The binder covered a largely helical surface of L-2-amino-thiazoline-4-carboxylic acid hydrolase from Thermodesulfobacteriota, taking in the nonpolar side of the N-terminal helix, an alanine-rich stretch and a patch bearing two tyrosines.

Target sequence: MLARVYRVLCPQVGPEKALAVIRSAVEGAAEAAGREFAASAAEGPCLAHFATVVDRWREGNALEIEDLRVTERELSFRVTRCAYAELYRSMGLSETLAHTLSCSRDGAFVRGYHPGLRMEREGTIVEGHGSCRFRFLWVPSGD

Starting minibinder, 94 residues: LRRRIAAIYQRLLRLLRQAVAEPDLDRQGAIFEKIFGELEKLIQIVAENNNEGNPEQRQIRELALRAIASFLQKIAYEFFVKGGLEGHERFLRA

Computed backbone of the complex, before any changes:
């Protein structure tokens, strides 16, 4: 659906604007999902609750994860195999579109979750790296 | 043309509710094809209103683009983001 819409829209508005439409849709949906996940936290959003998302992201063997660490202020892990990246490659999607469909989603989900949650990422499998390293930090409230 | 965009958008919302409620994957796939057909109508409106010197065409074009983006966000929430790997693949290939 999204890739078909991109392909048909691209001749009409150009690749940059077509990608912006797709990015807006994906990020808006992911941000809404992040808010919904935060609302599921019985005692409110926190890093310990956020860390349970790893089980959701691994569902169906979607991710192979190594070096999982959880503390009061940091969640970190390395993704060594990503089924989403394999899917996008099998469909022949450009690196730019594949990044929009996956990596932009992660940042938007974090934004929807809580303003004190930060994400850092080194490398992506979509960009040809051997792994994606994620680090999530809980920054003390400074409202 | 604004009423036409609104009518297409309302049909898209009805089709989305049907797709979310549909347990049979073949029938759901057929609903996805109908959804894409309605989206193509919005894209055609974008294509037909390309005269940047005409303020009404600019307004219609932007309204159609916003309708596309707004609907894509709703369907992506249901199938692209909330779905597991299998649901994500099926929606992306649709």
């Amino acid at each position: 659906m999204l890739a078909r819409v991109y392909r048909v829209l691209c001749p009409q508005v150009g690749p940059e604007k077509a990608l912006a439409v797709i990015r807006s849709a994906v990020e808006g949906a992911a941000e809404a999902a992040g808010r919904e996940f935060a609302a599921s936290a019985a005692e409110g959003p926190c890093l310990a609750h956020f860390a349970t998302v790893v089980d959701r992201w691994r569902e169906g063997n979607a991710l192979e994860i190594e070096d999982l660490r959880v503390t009061e202020r940091e969640l970190s892990f390395r993704v060594t195999r990503c089924a989403y990246a394999e899917l996008y490659r099998s469909m022949g999607l450009s690196e730019t579109l594949a990044h929009t469909l996956s990596c932009s989603r992660d940042g938007a989900f974090v934004r929807g979750y809580h303003p004190g949650l930060r994400m850092e990422r080194e490398g992506t499998i979509v960009e040809g790296h051997g792994s994606c390293r994620f680090r999530f930090l809980w920054v003390p409230s400074g409202d | 043309l604004r009423r036409r965009i609104a009518a297409i958008y309302q049909r898209l919302l009805r089709l989305l509710r049907q797709a979310v409620a549909e347990p049979d994957l073949d029938r759901q796939g057929a609903i996805f094809e109908k959804i894409f057909g309605e989206l193509e109508k919005l894209i055609q409106i974008v294509a037909e209103n390309n005269n940047e010197g005409n303020p009404e065409q600019r307004q219609i074009r932007e309204l159609a683009l916003r309708a596309i983006a707004s609907f894509l966000q709703k369907i992506a929430y249901e199938f692209f983001v909330k779905g597991g790997l299998e649901g994500h693949e099926r929606f992306l290939r649709a």

All structures and binding effects were computed rather than measured. Each variant was made from the parent, the best binder up to that point, and compared with it.

The first variant combined p.Phe32Val, p.Ala47Gln and p.Leu72Gln. Binder Phe32 had grazed target Met1, Ala47 had met target Gln12, and Leu72 had rested against target Leu2 and Val5. In the parent, these mutations seemed highly unfavorable to predicted binding. No reliable pose emerged, though burying a polar amide at position 72 may have contributed.

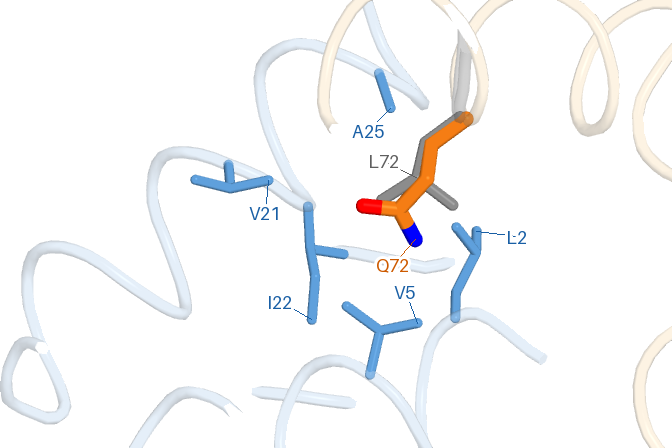
The p.Leu72Gln site, with the old side chain gray, the new one orange, and target Leu2, Val5 and Val21 blue. Dashes in these pictures mark polar contacts in a single prediction; the description keeps to bonds found in a majority of the models.

Next, p.Phe36Asp and p.Glu62Tyr replaced a ring lying against target Met1, Arg4 and Val5 and an acid near target Lys17. In simulations, this variant bound far less favorably than the parent. Its placement was uncertain; aspartate plausibly suited that partly nonpolar patch poorly.

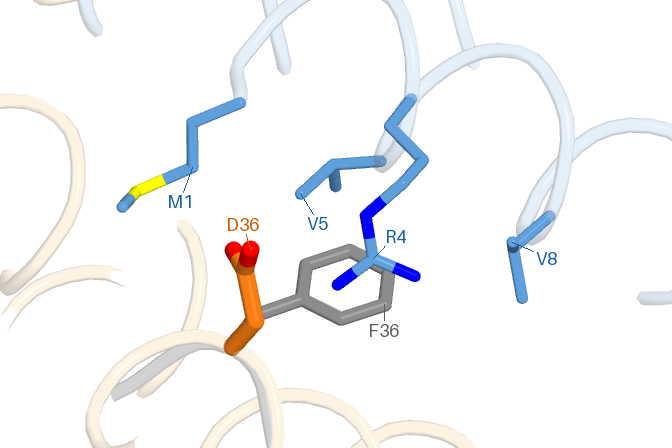
The p.Phe36Asp site with target Met1, Arg4 and Val5.

With p.Phe32Met, p.Leu39Arg and p.Leu65Ile, the first two sites had brushed the target's N-terminal helix, while Leu65 had covered target Leu9 and Val13. The predicted effect was strongly affinity-reducing. Binder Ile65 made only glancing contacts, and Arg39 approached target Arg4, which lost its salt bridge to binder Glu33. Charge repulsion and looser packing were likely contributors.

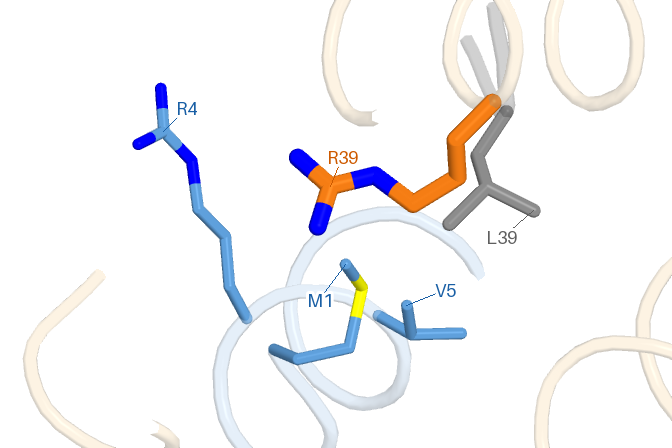
The p.Leu39Arg site with target Met1, Arg4 and Val5.

The pair p.Ile43Tyr and p.Arg93Val altered residues that had contacted target Val8 and Leu9, and target Ser90 and Met91, respectively. As modelled, the variant engaged the target much less strongly than the parent did. Without a dependable pose, crowding by tyrosine remained only a guess.

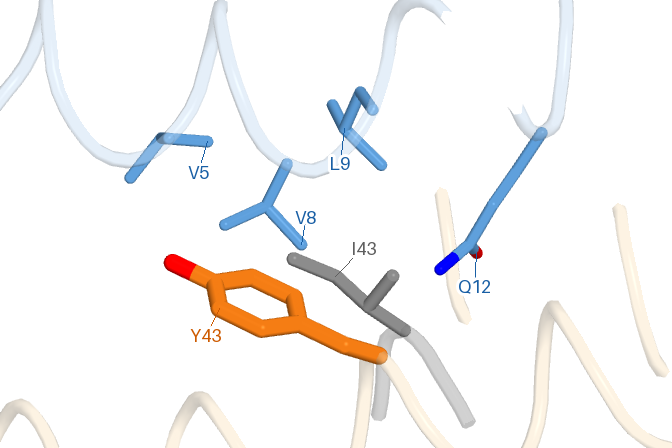
The p.Ile43Tyr site with target Val8 and Leu9.

Before p.Val46Tyr and p.His88Ile, binder Val46 had skimmed target Gln12 and Val13, and His88 had touched target Tyr84 and hydrogen-bonded to target Tyr88 and Arg105. The variant was predicted to bind about as strongly as the parent, which was retained. Binder Tyr46 made fuller contact, perhaps offsetting the hydrogen bonds that isoleucine could not form.

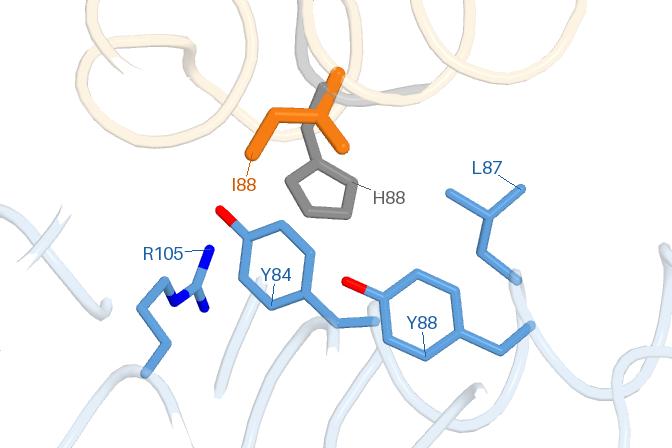
The p.His88Ile site with target Tyr84, Tyr88 and Arg105.

Another variant carried p.Phe32Leu, p.Arg61His and p.Ile68Tyr. Binder Arg61 had hydrogen-bonded to the backbone of target Gln12; the other two had made marginal contacts. Computationally, it looked like a far worse binder than the parent. Binder Tyr68 reached target Val5 and Leu9, but His61 had no stable partner, and Phe36 and Leu72 each lost some packing. The added bulk may have displaced its neighbors.

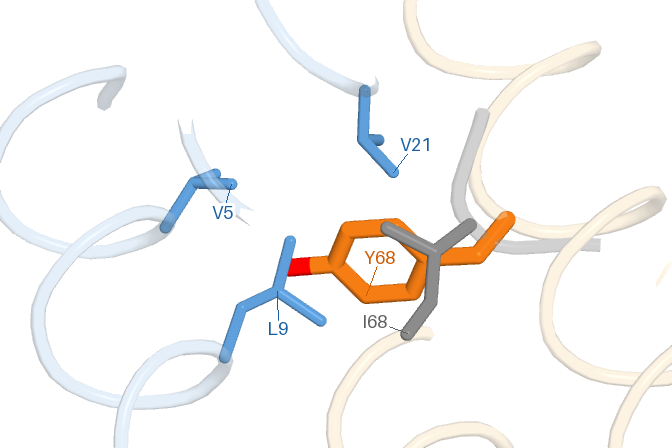
The p.Ile68Tyr site with target Val5, Leu9 and Val21.

Mutations p.Glu33Trp, p.Gly84Val and p.Leu92Phe replaced the salt-bridge partner of target Arg4, a loop glycine near target Tyr84, and a leucine contacting target Met1, Tyr88 and Met91. Together they appeared very unfavorable to modelled binding. Binder Trp33 lay against target Arg4 without pairing charges, and neither Val84 nor Phe92 held a contact, suggesting that binder helix 4 had shifted.

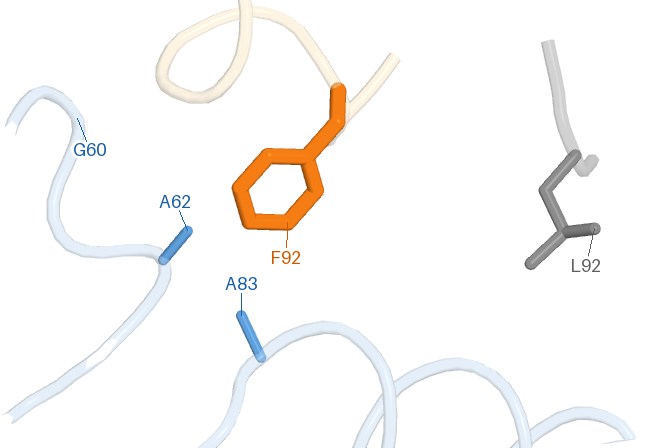
The p.Leu92Phe site, with the old binder overlaid on the new pose, and target Gly60, Ala62 and Ala83.

For p.Phe80Tyr and p.Leu85Phe, binder Phe80 had nestled among target Leu2, Val26, Leu101 and Arg105, and Leu85 against target Ala62, Ala83 and Tyr84. In simulations, the variant bound about as favorably as the parent, and it was not kept. Both rings preserved that packing, probably explaining the tolerance. A hydrogen bond to the backbone of target Leu101 replaced one to target Arg105, and binder Phe85 also reached target Leu87.

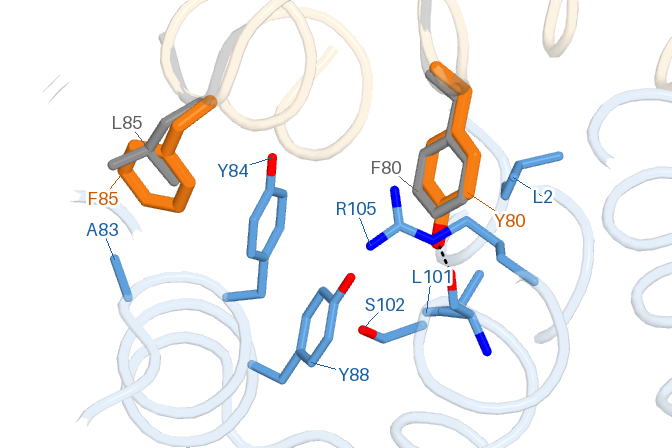
The p.Phe80Tyr and p.Leu85Phe sites with target Tyr84, Leu101 and Arg105.

Both p.Val46Trp and p.Arg61Lys lay by target Gln12, which the valine had grazed and the arginine had hydrogen-bonded. The pair was computed to be strongly affinity-reducing. Binder Trp46 covered target Gln12 and Val13, but Lys61 made no lasting contact. Like histidine earlier, lysine may have lacked arginine's reach and bonding geometry.

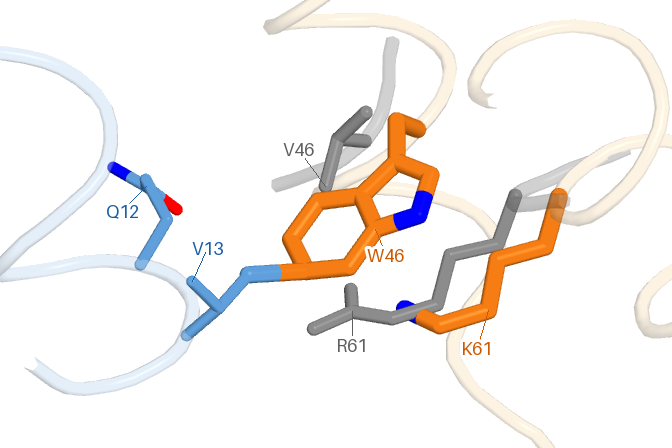
The p.Val46Trp and p.Arg61Lys sites with target Gln12 and Val13.

Then p.Gln57Pro and p.Leu85Pro changed a noncontacting glutamine and the leucine against target Ala62, Ala83 and Tyr84. Predicted engagement was far weaker than the parent's. Neither proline held the target, and binder Arg93 lost its bond to target Ser90. Lacking a backbone amide hydrogen, proline may have distorted either helix.

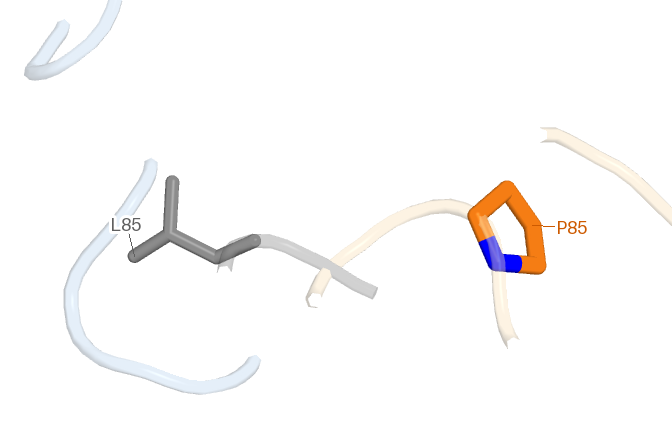
The p.Leu85Pro site, with the old binder overlaid on the new pose.

Before p.Ala69Tyr, p.Phe80Met and p.Ala94Trp, binder Ala69 had brushed target Val21 and Ala25, Phe80 had sat between target Leu2, Val26, Leu101 and Arg105, and Ala94 had shared a backbone hydrogen bond with target Met1. The modelled variant seemed to bind less strongly than the parent. Binder Tyr69 met target Ser24 and Trp94 kept the backbone bond, but Met80 lost target Leu101 and Arg105, suggesting that a ring filled this site better.

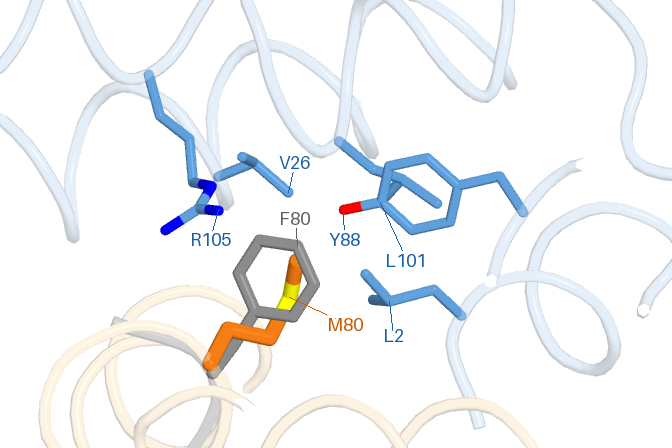
The p.Phe80Met site with target Leu2, Val26, Leu101 and Arg105.

Mutations p.Leu65Gly, p.Phe80Tyr and p.Leu92Tyr changed residues that had covered, respectively, target Leu9 and Val13, the site around target Val26, and target Tyr88 and Met91. In prediction, this looked like a much worse binder than the parent. Binder Gly65 lost contact, and Tyr92 gained packing but lost the backbone bond to target Met1. Since Tyr80 had been tolerated before, the other two mutations were likelier causes.

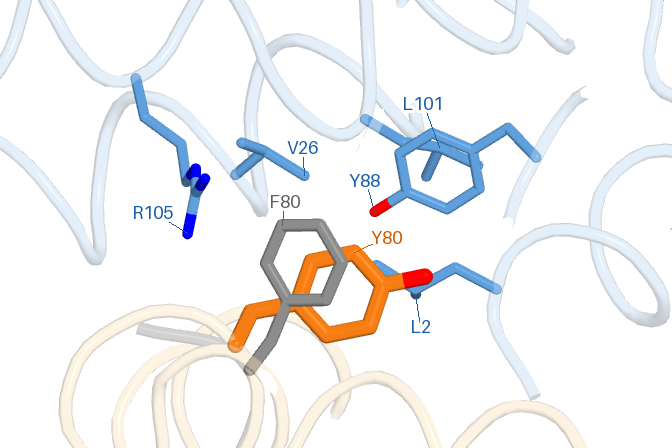
The p.Phe80Tyr site with target Leu2, Val26 and Leu101.

The pair p.Ala76Lys and p.Phe91Val replaced an alanine skimming target Ala25 and Ala29 and a ring against target Met1 and Leu2. Placed in the parent, it seemed unfavorable to predicted binding. Binder Val91 kept only its backbone bond to target Met1. Binder Lys76 bonded to target Leu101 but approached target Arg105, while binder Phe80 lost much of its packing, suggesting repulsion and crowding.

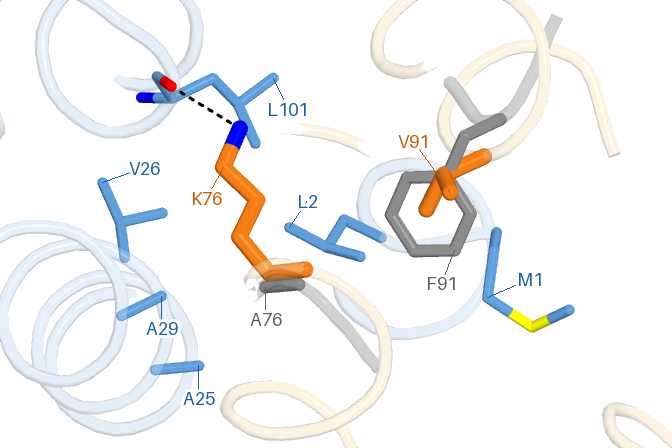
The p.Ala76Lys and p.Phe91Val sites with target Met1, Ala29 and Leu101.

With p.Ile43Glu and p.Arg93His, the former partners were target Val8 and Leu9, and target Ser90 and Met91, respectively. Simulated binding was far less favorable than the parent's. No trustworthy pose resulted; glutamate, like tyrosine, may have been a poor substitute for a compact hydrophobic side chain.

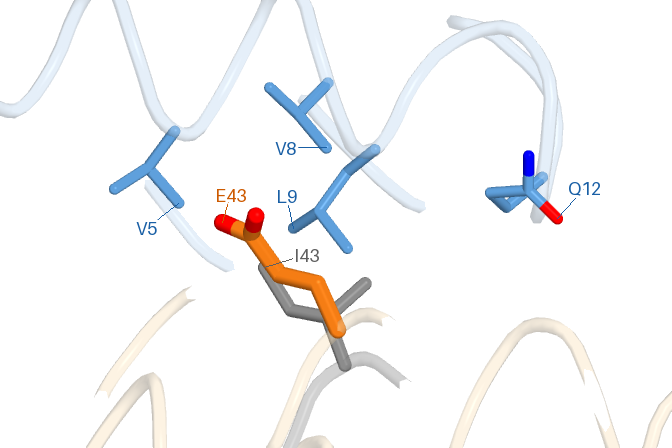
The p.Ile43Glu site with target Val8 and Leu9.

Mutations p.Phe36Val and p.Glu62Lys again replaced the ring on target Met1, Arg4 and Val5 and the acid near target Lys17. They were predicted to be strongly affinity-reducing. Binder Val36 no longer reached target Val5, and Lys62 found no stable partner. Reduced packing and a like charge near target Lys17 could both have mattered.

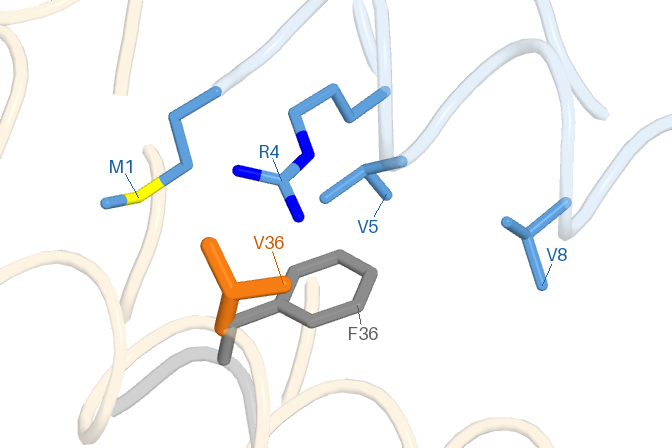
The p.Phe36Val site with target Met1, Arg4 and Val5.

Before p.Leu85Met and p.Arg93Tyr, binder Leu85 had rested by target Tyr84, and Arg93 had hydrogen-bonded to target Ser90. The modelled variant engaged the target less strongly than the parent did. Both new residues reached target Leu87, but the Ser90 bond disappeared, as did that between binder His88 and target Arg105. The new packing apparently did not repay those losses.

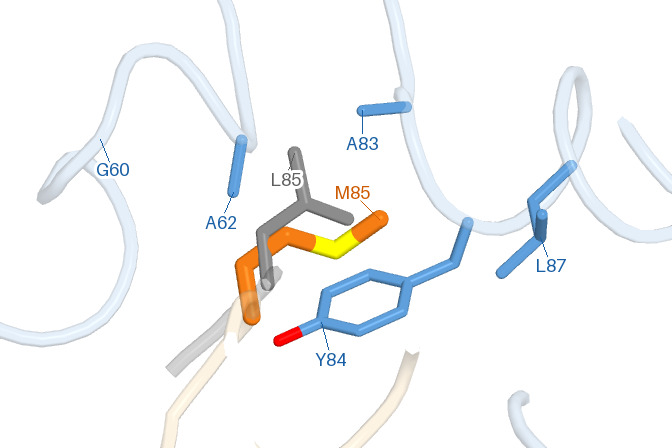
The p.Leu85Met site with target Ala62, Tyr84 and Leu87.

Next, p.His88Asn and p.Ala94Arg changed residues hydrogen-bonded to target Tyr88 and Arg105 and to target Met1, respectively. The variant was predicted to bind more strongly than the parent, and both mutations were carried forward. Binder Asn88 kept both hydrogen bonds, and the backbone of Arg94 bonded to target Arg4 instead. The contacts did not clearly explain the gain.

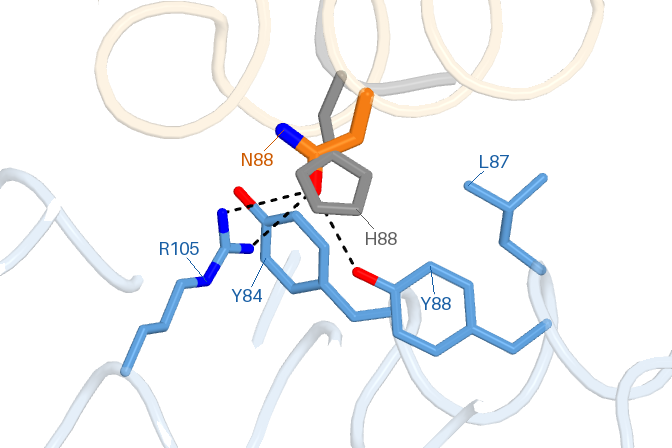
The p.His88Asn site with target Tyr84, Tyr88 and Arg105.

That parent received p.Lys74Leu, p.Asn88His and p.Leu92Glu. Binder Lys74 had lacked stable contacts, Asn88 had bonded to target Tyr88 and Arg105, and Leu92 had touched target Met1, Tyr88, Met91 and Leu101. Computationally, the variant looked like a better binder, and it became the parent. Binder Leu74 stayed off the interface, His88 regained packing against target Tyr88, and Glu92 added hydrogen bonds to the backbone of target Leu2 and Ala3. The carboxylate plausibly capped the free amides at the start of that helix, although its contribution was not isolated.

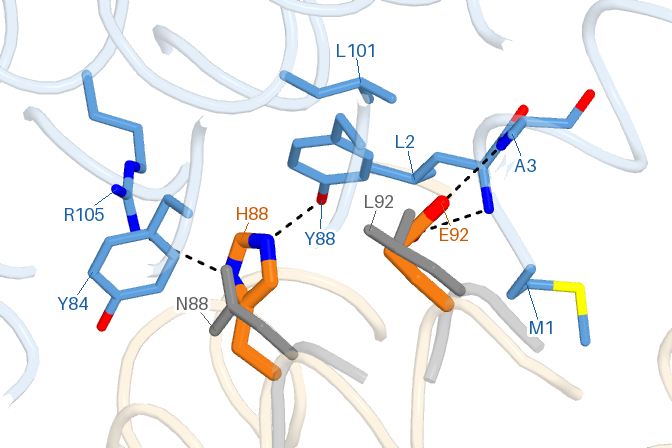
The p.Leu92Glu and p.Asn88His sites with target Leu2, Ala3, Tyr88 and Arg105.

Mutations p.Phe91Val and p.Arg94Ala replaced the ring against target Met1 and Leu2 and an arginine by then only grazing target Met1 and Arg4. In this parent, they seemed favorable to predicted binding and were kept. Binder Val91 retained its backbone bond, Ala94 remained peripheral, and binder Ile35 and Leu39 closed onto target Met1, perhaps using the vacated space. The earlier loss with Val91 may therefore have reflected Lys76 or the different parent.

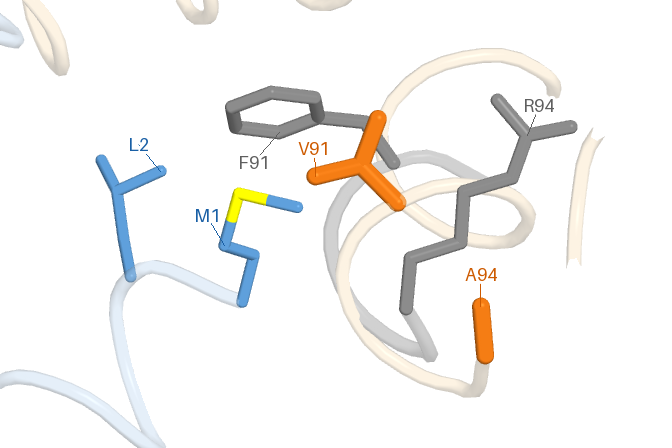
The p.Phe91Val and p.Arg94Ala sites with target Met1 and Leu2.

This last variant was the best overall, with a confidently modelled interface and predicted binding far better than the starting design's. Positions 88 and 94 had reverted, leaving p.Lys74Leu, p.Phe91Val and p.Leu92Glu.

Final sequence: LRRRIAAIYQRLLRLLRQAVAEPDLDRQGAIFEKIFGELEKLIQIVAENNNEGNPEQRQIRELALRAIASFLQLIAYEFFVKGGLEGHERVERA

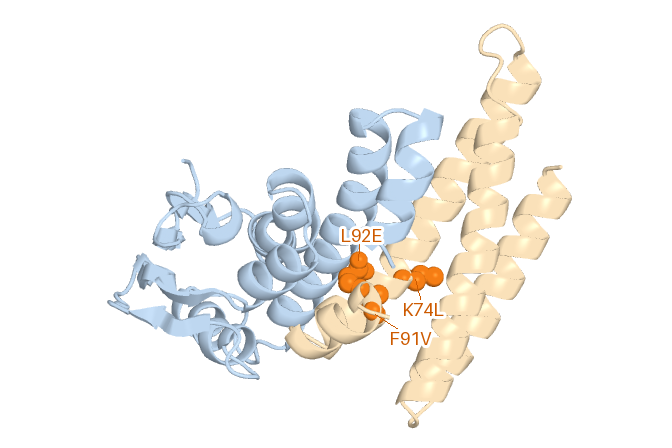
The final complex, with the target pale blue, the binder pale orange and side chains differing from the start as orange spheres.

The predictions favored a binder that covered the target's N-terminal helix with hydrophobic Phe36, Leu39, Ile43, Leu65 and Leu72, flanked by Glu33 for target Arg4 and Arg61 for the backbone of target Gln12. They also favored an aromatic ring at binder position 80, a sizable nonpolar residue at 85, hydrogen-bonding side chains at 88 and 93, and Val91 beside a helix-capping Glu92. The changes to avoid, all inferred from combined mutations, were positive charges near target Arg4 or Arg105, polar or undersized residues in the hydrophobic strip, aromatic rings at binder position 92, and prolines within helices.